Researcher: The target is a histidine phosphatase family protein from Phycisphaerae.

Target sequence: MQPTDNARLWLVRHGETDYNVAGRIQGQIPTELNANGHAQAAKLARYFAPKPFAAVWSSDLPRARQTAEAIAAPLKLPVNTTTDFRERNFGQFEGKTTDEIHLIKKSMGLTSTGDLAEWSGVPGIESDEELWGRFANTMKKLSTDYRGKDVLIITHGGAIKLALYKILGIPTGQPRRFPLSNGILAITQFRNDAFYLLSMVDLPLLFDHETSADTATSKPKLST

Starting minibinder sequence: MRSEEEERLFKKYKKIAMRRAKEEGANPTEEQIDYFLDNIDLLEATERMIYFLMGMLLDAYKP

The two are predicted to dock like this:
């Protein structure tokens, strides 16, 4: 990587919370890592410790900040926080299970499947454009602030999924039949007025599939 | 702008994407496939990850 290239931005999902286990949408509720989530953060810290990161940035939500603090400690870096890397604001659906949301949407005649299209037209829920706008603008700022360097960004699953769809030009207004692993690390770079996906690292090797938590509360498997 | 190796990989994966689209009943345009491939670092991404992401793309264009 050339010293004048924009920074490589490493998007990393936070560790497990009890809401993940219960299948409850968290949004911007300040949930904290559970015991397994702290163990996952320690595994991430070991994975990142040998790498020459220049900075650690994080969502200010406790689950992300706690994960970032674990990662940053062996790197001897401070954690910088921002609200711009928060998960989607889910408004009235925060705290509800997938099944509860499914029933509510079905009773309203809305689609009950897919990912991001399920939020369209609900007042008080952050749109794709609002979320991507705040996320991408701050990623662009970090891209130039840390030229020639690697930066960790500890954030949330929904935000990373949306970022991938936006970067790759995959439409976001449709139900999704193809699941995404929640353990995916995405490495990005801002080039030629757009974000570019450099690589993905499959974090299930680090989280041992999260199988006990995700399968206890979720629909059919996210795999695979 | 792309190196010779990047151009070779682009052509390779475009052919694969078009074949898989036909086999799987997905209907992306060539321009949609081109945009997808233009925004991946084909030299750094593993073949496995490109095929995974290609699956996401094609799924979005199934009827």
């Amino acid at each position: 990587m050339q010293p004048t290239d924009n920074a490589r931005l490493w998007l990393v999902r936070h560790g497990e919370t009890d809401y993940n286990v219960a299948g409850r949408i968290q949004g911007q509720i300040p949930t904290e890592l559970n015991a397994n989530g702290h163990a996952q953060a320690a595994k991430l810290a070991r994975y990142f410790a040998p790498k020459p990161f220049a900075a650690v940035w994080s969502s200010d939500l406790p689950r992300a900040r706690q994960t970032a603090e674990a990662i940053a400690a062996p790197l001897k870096l401070p954690v910088n926080t921002t609200t711009d890397f928060r998960e989607r604001n889910f408004g009235q659906f925060e705290g509800k299970t997938t099944d509860e949301i499914h029933l509510i949407k079905k009773s309203m005649g809305l689609t009950s499947t897919g990912d991001l299209a399920e939020w369209s037209g609900v007042p008080g829920i952050e749109s794709d454009e609002e979320l991507w706008g705040r996320f991408a603008n701050t990623m662009k700022k970090l891209s130039t602030d840390y030229r020639g360097k690697d930066v960790l960004i500890i954030t949330h699953g929904g935000a990373i999924k949306l970022a991938l769809y936006k970067i790759l030009g995959i439409p976001t207004g449709q139900p999704r039949r193809f699941p995404l692993s929640n353990g995916i690390l995405a490495i990005t770079q801002f080039r030629n007025d757009a974000f570019y996906l450099l690589s993905m690292v499959d974090l299930p090797l680090l989280f041992d599939h999260e199988t006990s938590a995700d399968t206890a509360t979720s629909k059919p498997k996210l795999s695979t | 702008m792309r190196s010779e190796e990047e151009e070779r990989l682009f052509k390779k994966y475009k052919k694969i994407a078009m074949r898989r689209a036909k086999e799987e009943g997905a209907n992306p345009t060539e321009e949609q496939i081109d945009y997808f491939l233009d925004n991946i670092d084909l030299l750094e991404a593993t073949e496995r990850m490109i095929y995974f992401l290609m699956g996401m793309l094609l799924d979005a264009y199934k009827p």

Modeller: Every structure and binding effect here is computed, not measured.

Researcher: The first round pairs N39L with A60W. Binder N39 hydrogen-bonds to the backbone of target F195 and L197, and A60 rests against target P171. Might this variant be expected to bind more poorly?

Modeller: Yes, far poorer binding is expected. No reliable complex emerges, so there are no new contacts to read. Tryptophan may be too bulky for an alanine's place, but either replacement could be responsible.

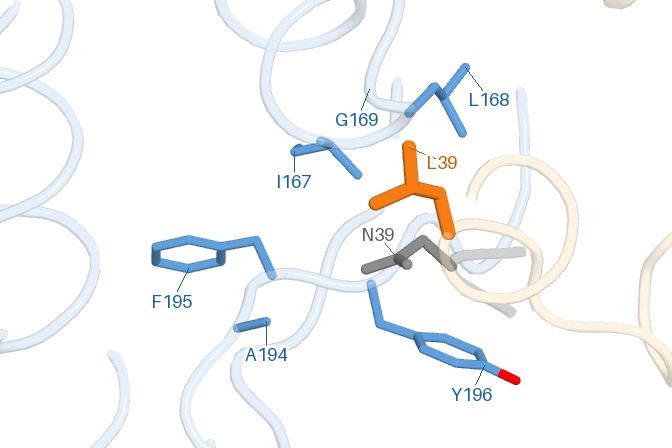
N39L overlaid on the starting pose near target I167, F195 and Y196, with the old side chain gray, the new one orange and target residues blue. Each close-up shows one of several predicted models, with close polar atoms joined by dashes; the text counts only contacts that most of the models share.

Researcher: Binder I40, in a loop, touches target L168 and hydrogen-bonds through its backbone to Y196. Binder Y61 lies against target P171. How does binding shift, if at all, with I40F and Y61M?

Modeller: It shifts sharply downward in the prediction, leaving no dependable pose. Both positions stay largely hydrophobic, so shape may matter at one or both.

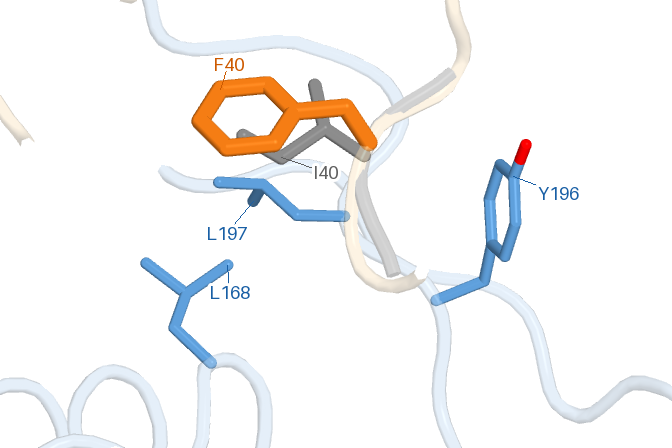
I40F overlaid on the starting pose near target L168, Y196 and L197.

Researcher: In the binder's third helix, F52 contacts target F178 and L180, while L53 meets L168, L197 and M200. Do F52D and L53H compromise recognition?

Modeller: Yes, predicted recognition is severely compromised, and the binder has no clear placement. Charged and polar groups probably make poor partners for this greasy patch, where they would give up water for little return.

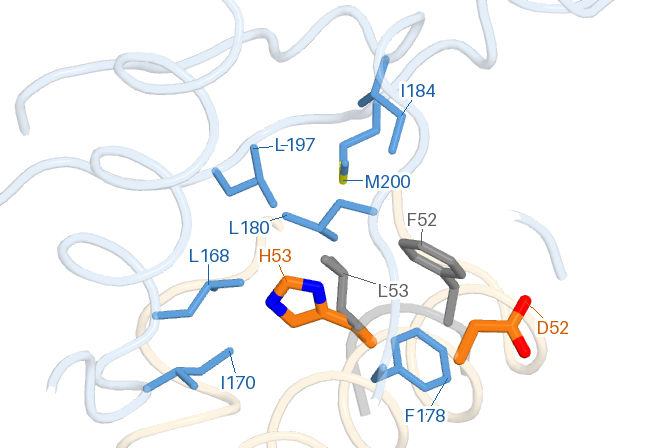
F52D and L53H overlaid on the starting pose near target L168, F178, L180, L197 and M200.

Researcher: Binder F36 leans on target L168, and the terminal P63 has no lasting contact. Do F36I and P63W leave binding intact?

Modeller: No, they are predicted to impair it greatly, with no trustworthy complex. Losing the ring against L168 is a plausible cause, though the pairing leaves that open.

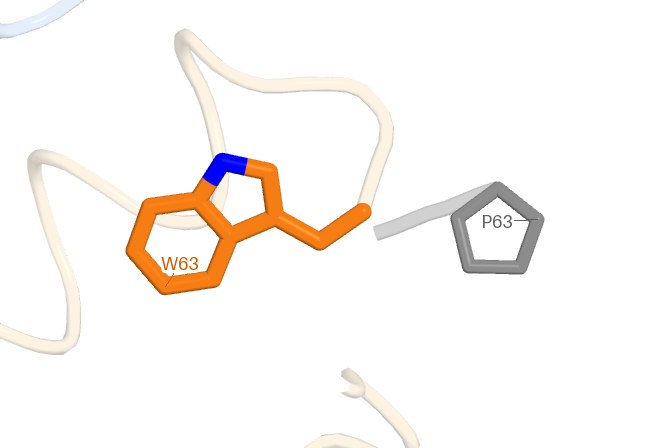
P63W overlaid on the starting pose, with no target residue near enough to show.

Researcher: Any binding benefit from N39Y with P63R? These replace the asparagine that bonds to the target backbone and that same free proline.

Modeller: None. The pair is a large predicted liability, and the docking is uncertain. A rigid ring may fit badly at position 39, but I can't exclude the change at the tail.

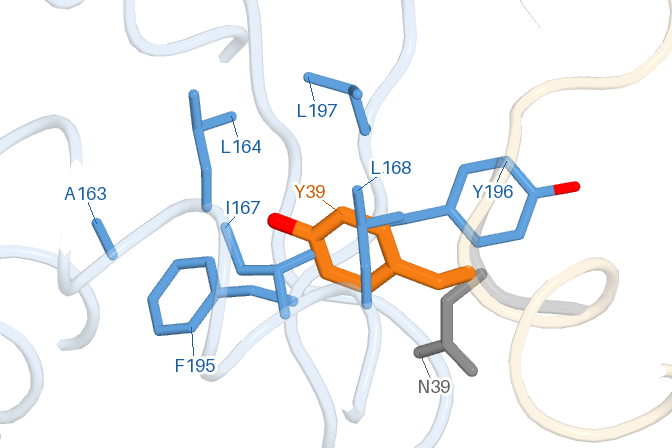
N39Y overlaid on the starting pose near target I167, L168, F195 and Y196.

Researcher: Might A60L alone, replacing the alanine against target P171, be expected to weaken binding?

Modeller: Yes, much weaker binding is expected, without a credible pose. Here a single replacement is responsible. The helix probably sits too close to P171 for a large side chain, which would also fit the result with A60W.

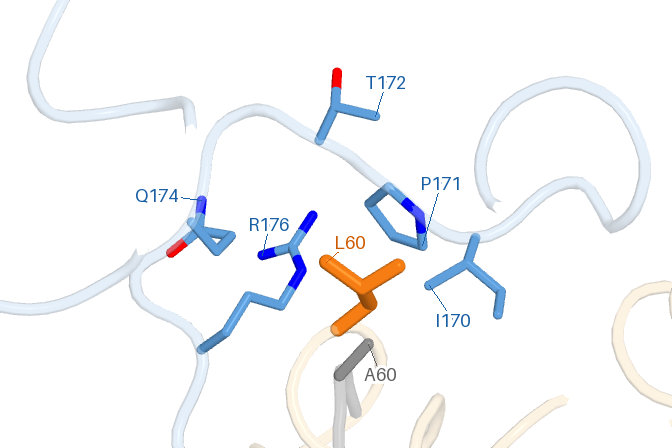
A60L overlaid on the starting pose near target I170, P171 and Q174.

Researcher: In the binder's second helix, Y35 covers target L168 and G169, and D38 just grazes Y196. How does binding shift with Y35M and D38W?

Modeller: Predicted binding drops steeply, and no convincing arrangement remains. A flat ring may cover that glycine better than methionine does, or the tryptophan may crowd the interface.

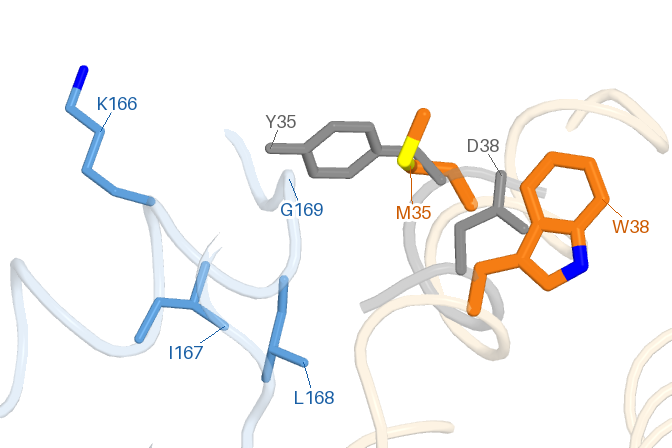
Y35M and D38W near target K166, I167, L168 and G169.

Researcher: Binder D59 sits against target F178. Does D59F compromise recognition?

Modeller: No, predicted recognition is about the same. The new ring touches target R177 as well as F178, but binder I40 and D41 lose their contacts with target Y196. Gains and losses may cancel, and the starting design remains the incumbent.

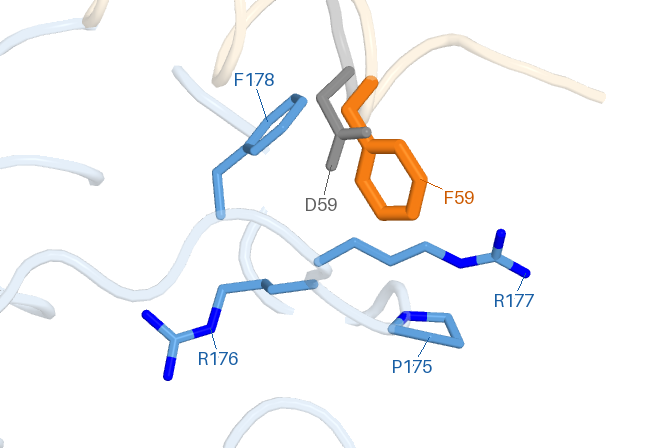
D59F beside target R176, R177 and F178.

Researcher: Binder E44, in the loop, only brushes target L198. Does E44Q leave binding intact?

Modeller: Yes, and it improves predicted binding, so this variant becomes the incumbent. Glutamine makes the same faint contact, which doesn't explain the gain. Removing a charge beside a hydrophobic residue is only a possible reason.

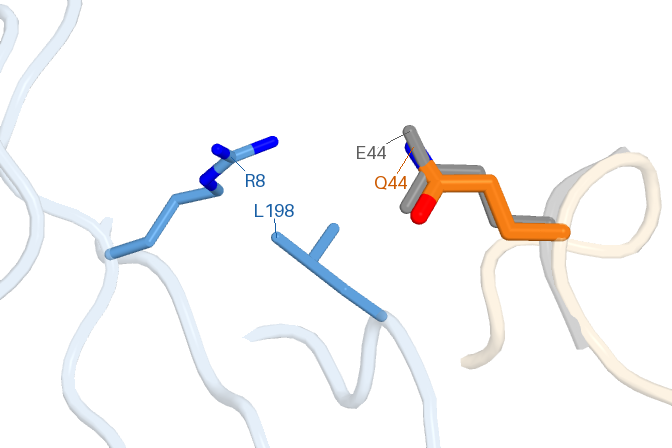
E44Q near target R8 and L198.

Researcher: In the incumbent, N39 bonds to the backbone of target I167, F195 and L197, and L57 touches target I170. Any benefit from N39D with L57A?

Modeller: None. Predicted binding is far worse, with no settled pose. Aspartate cannot donate hydrogen bonds to backbone carbonyls as asparagine can, and alanine would cover less of I170. Either could matter.

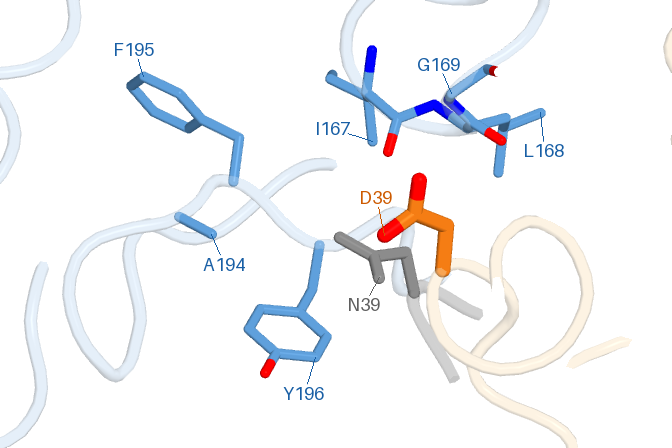
N39D overlaid on the incumbent's pose near target I167, F195 and Y196.

Researcher: Now N39R replaces that same asparagine, and F52Y replaces the ring against target F178, L180 and M200. Might this variant be expected to bind more poorly?

Modeller: No, it should bind better, and it takes over as the incumbent. R39 lies along target I167, L168 and Y196, hydrogen-bonds to Y196 and keeps the backbone bond with L197. Y52 still touches F178 and M200 and bonds to the backbone of target P179, although binder R48 loses its salt bridge to target D202.

Arginine's flexible stem and polar tip may suit this site, and asparagine's own side-chain bonds appear dispensable. The credit still belongs to the pair.

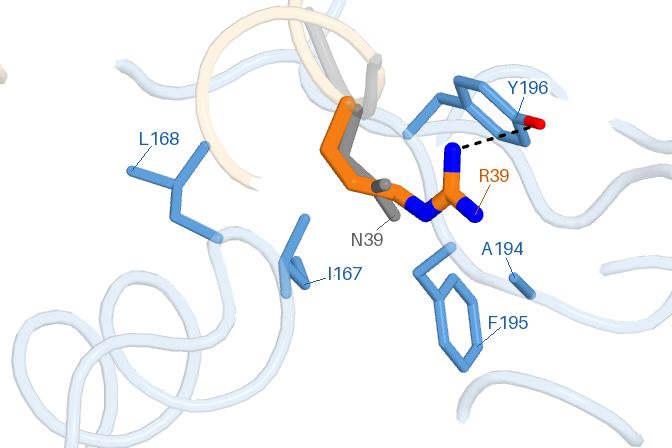
N39R among target I167, L168, A194, F195 and Y196.

Researcher: Binder Q44 now rests on target L198. How does binding shift with Q44R?

Modeller: It hardly shifts in the prediction, so the incumbent keeps Q44. The arginine brings its positive charge close to target R8, while binder D59 gains a backbone hydrogen bond to target R177. The new bond may offset some repulsion.

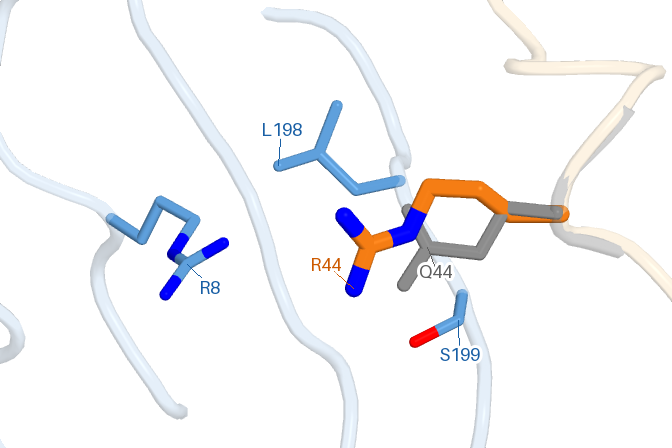
Q44R near target R8, L198 and S199.

Researcher: Y52F removes the hydroxyl near target P179, and M56E replaces a methionine nestled against target Y165, I170 and F178. Does the pair compromise recognition?

Modeller: No, predicted recognition improves, and the new incumbent carries both. F52 touches F178, while E56 hydrogen-bonds to Y165 and also stays against F178. Binder D41 gains a salt bridge to target R191, whereas binder D59 loses one to R177, along with its F178 contact.

The tyrosine hydroxyl plausibly gives glutamate the partner it needs beside a hydrophobic patch, but neither replacement is isolated.

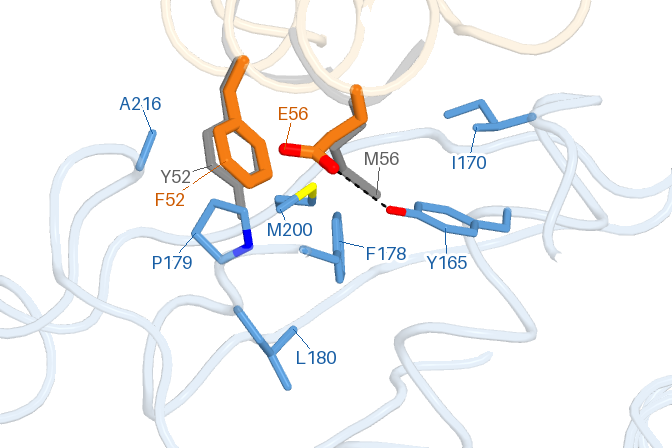
M56E and Y52F near target Y165, I170, F178 and P179.

Researcher: Binder D41 has that salt bridge to R191, a backbone bond with L197 and contact with L198. Binder M49 lies across target L197, S199 and M200. Do D41W and M49Y leave binding intact?

Modeller: No, they impair predicted binding, and the incumbent stands. W41 keeps the L197 and L198 contacts but cannot form the salt bridge. Y49 touches M200 and bonds to the backbone of target D202, giving up L197 and S199. Binder Q44 also comes off L198, and L53 off M200. The lost charge pair and looser packing probably outweigh the new bond.

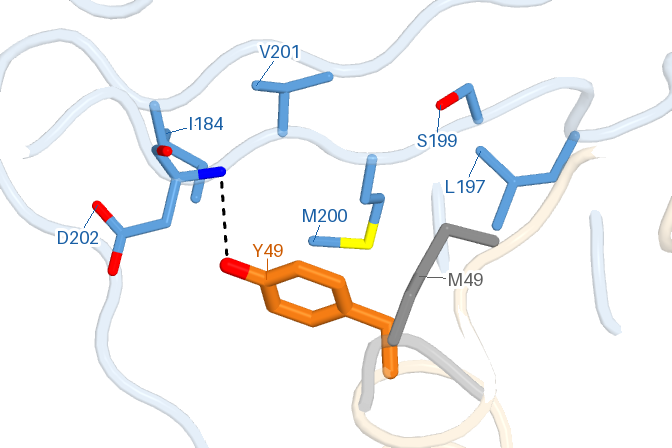
M49Y near target L197, S199, M200 and D202.

Researcher: Any benefit from Q32H with Y35H? Binder Q32 has no consistent contact, and Y35 covers target L168 and G169.

Modeller: No predicted benefit and no real harm, so neither is kept. H32 stays free, while H35 touches L168 and bonds to the backbone of target I167. Binder F36 loses contact with target I170, and R39 with L168. A smaller ring seems tolerable at 35, perhaps because its hydrogen bond makes up for lost packing.

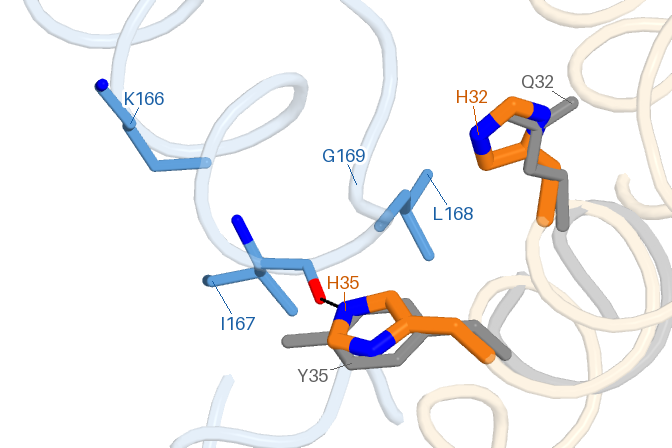
Y35H and Q32H near target K166, I167, L168 and G169.

Researcher: M49Q replaces the methionine across target L197, S199 and M200, and L57F replaces the leucine on target I170. Might poorer binding be expected?

Modeller: Yes, far poorer binding is expected. Q49 trades its packing for a hydrogen bond to the M200 backbone, while F57 still touches I170. Lost hydrophobic contact at 49 is a likely contributor, as with M49Y, though the larger ring at 57 could also hurt.

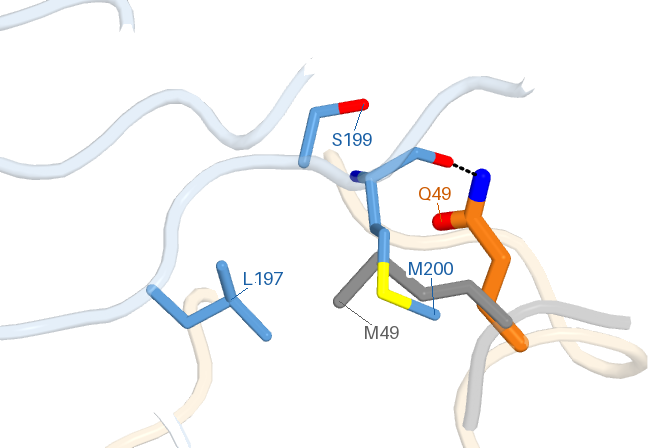
M49Q near target L197, S199 and M200.

Researcher: Which design is best overall?

Modeller: The incumbent carrying N39R, E44Q and M56E, with position 52 back to phenylalanine. It is predicted to bind far better than the starting design, and its modelled interface is well defined.

Final sequence: MRSEEEERLFKKYKKIAMRRAKEEGANPTEEQIDYFLDRIDLLQATERMIYFLMGELLDAYKP

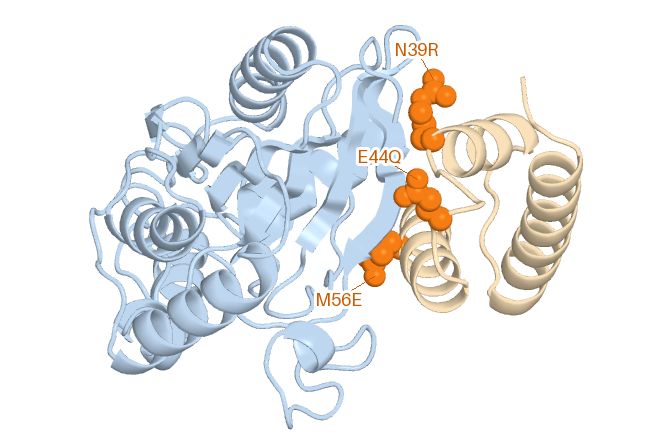
The whole final complex, with the target pale blue, the binder pale orange and side chains that differ from the start as orange spheres.

Researcher: What does this target want from a binder?

Modeller: The predictions favor a hydrophobic core. Binder Y35, F36, I40 and L53 gather around target L168, M49 lies across L197 to M200, an aromatic ring at 52 meets F178, and L57 covers I170. Against target P171, they favor a small alanine at 60, with Y61 alongside.

Around that core, they favor polar residues with suitable partners: binder R39 along target Y196, D41 paired with R191, and E56 bonded to Y165. Neutral glutamine does better than glutamate at 44, and the backbones of binder 39 and 41 stay bonded to target L197.

The clearest thing to avoid is bulk at 60. Paired replacements also argue, less directly, against aspartate at 52 with histidine at 53, against reshaping 36, 40 or 57, and against trading the packing of M49 for a hydrogen bond.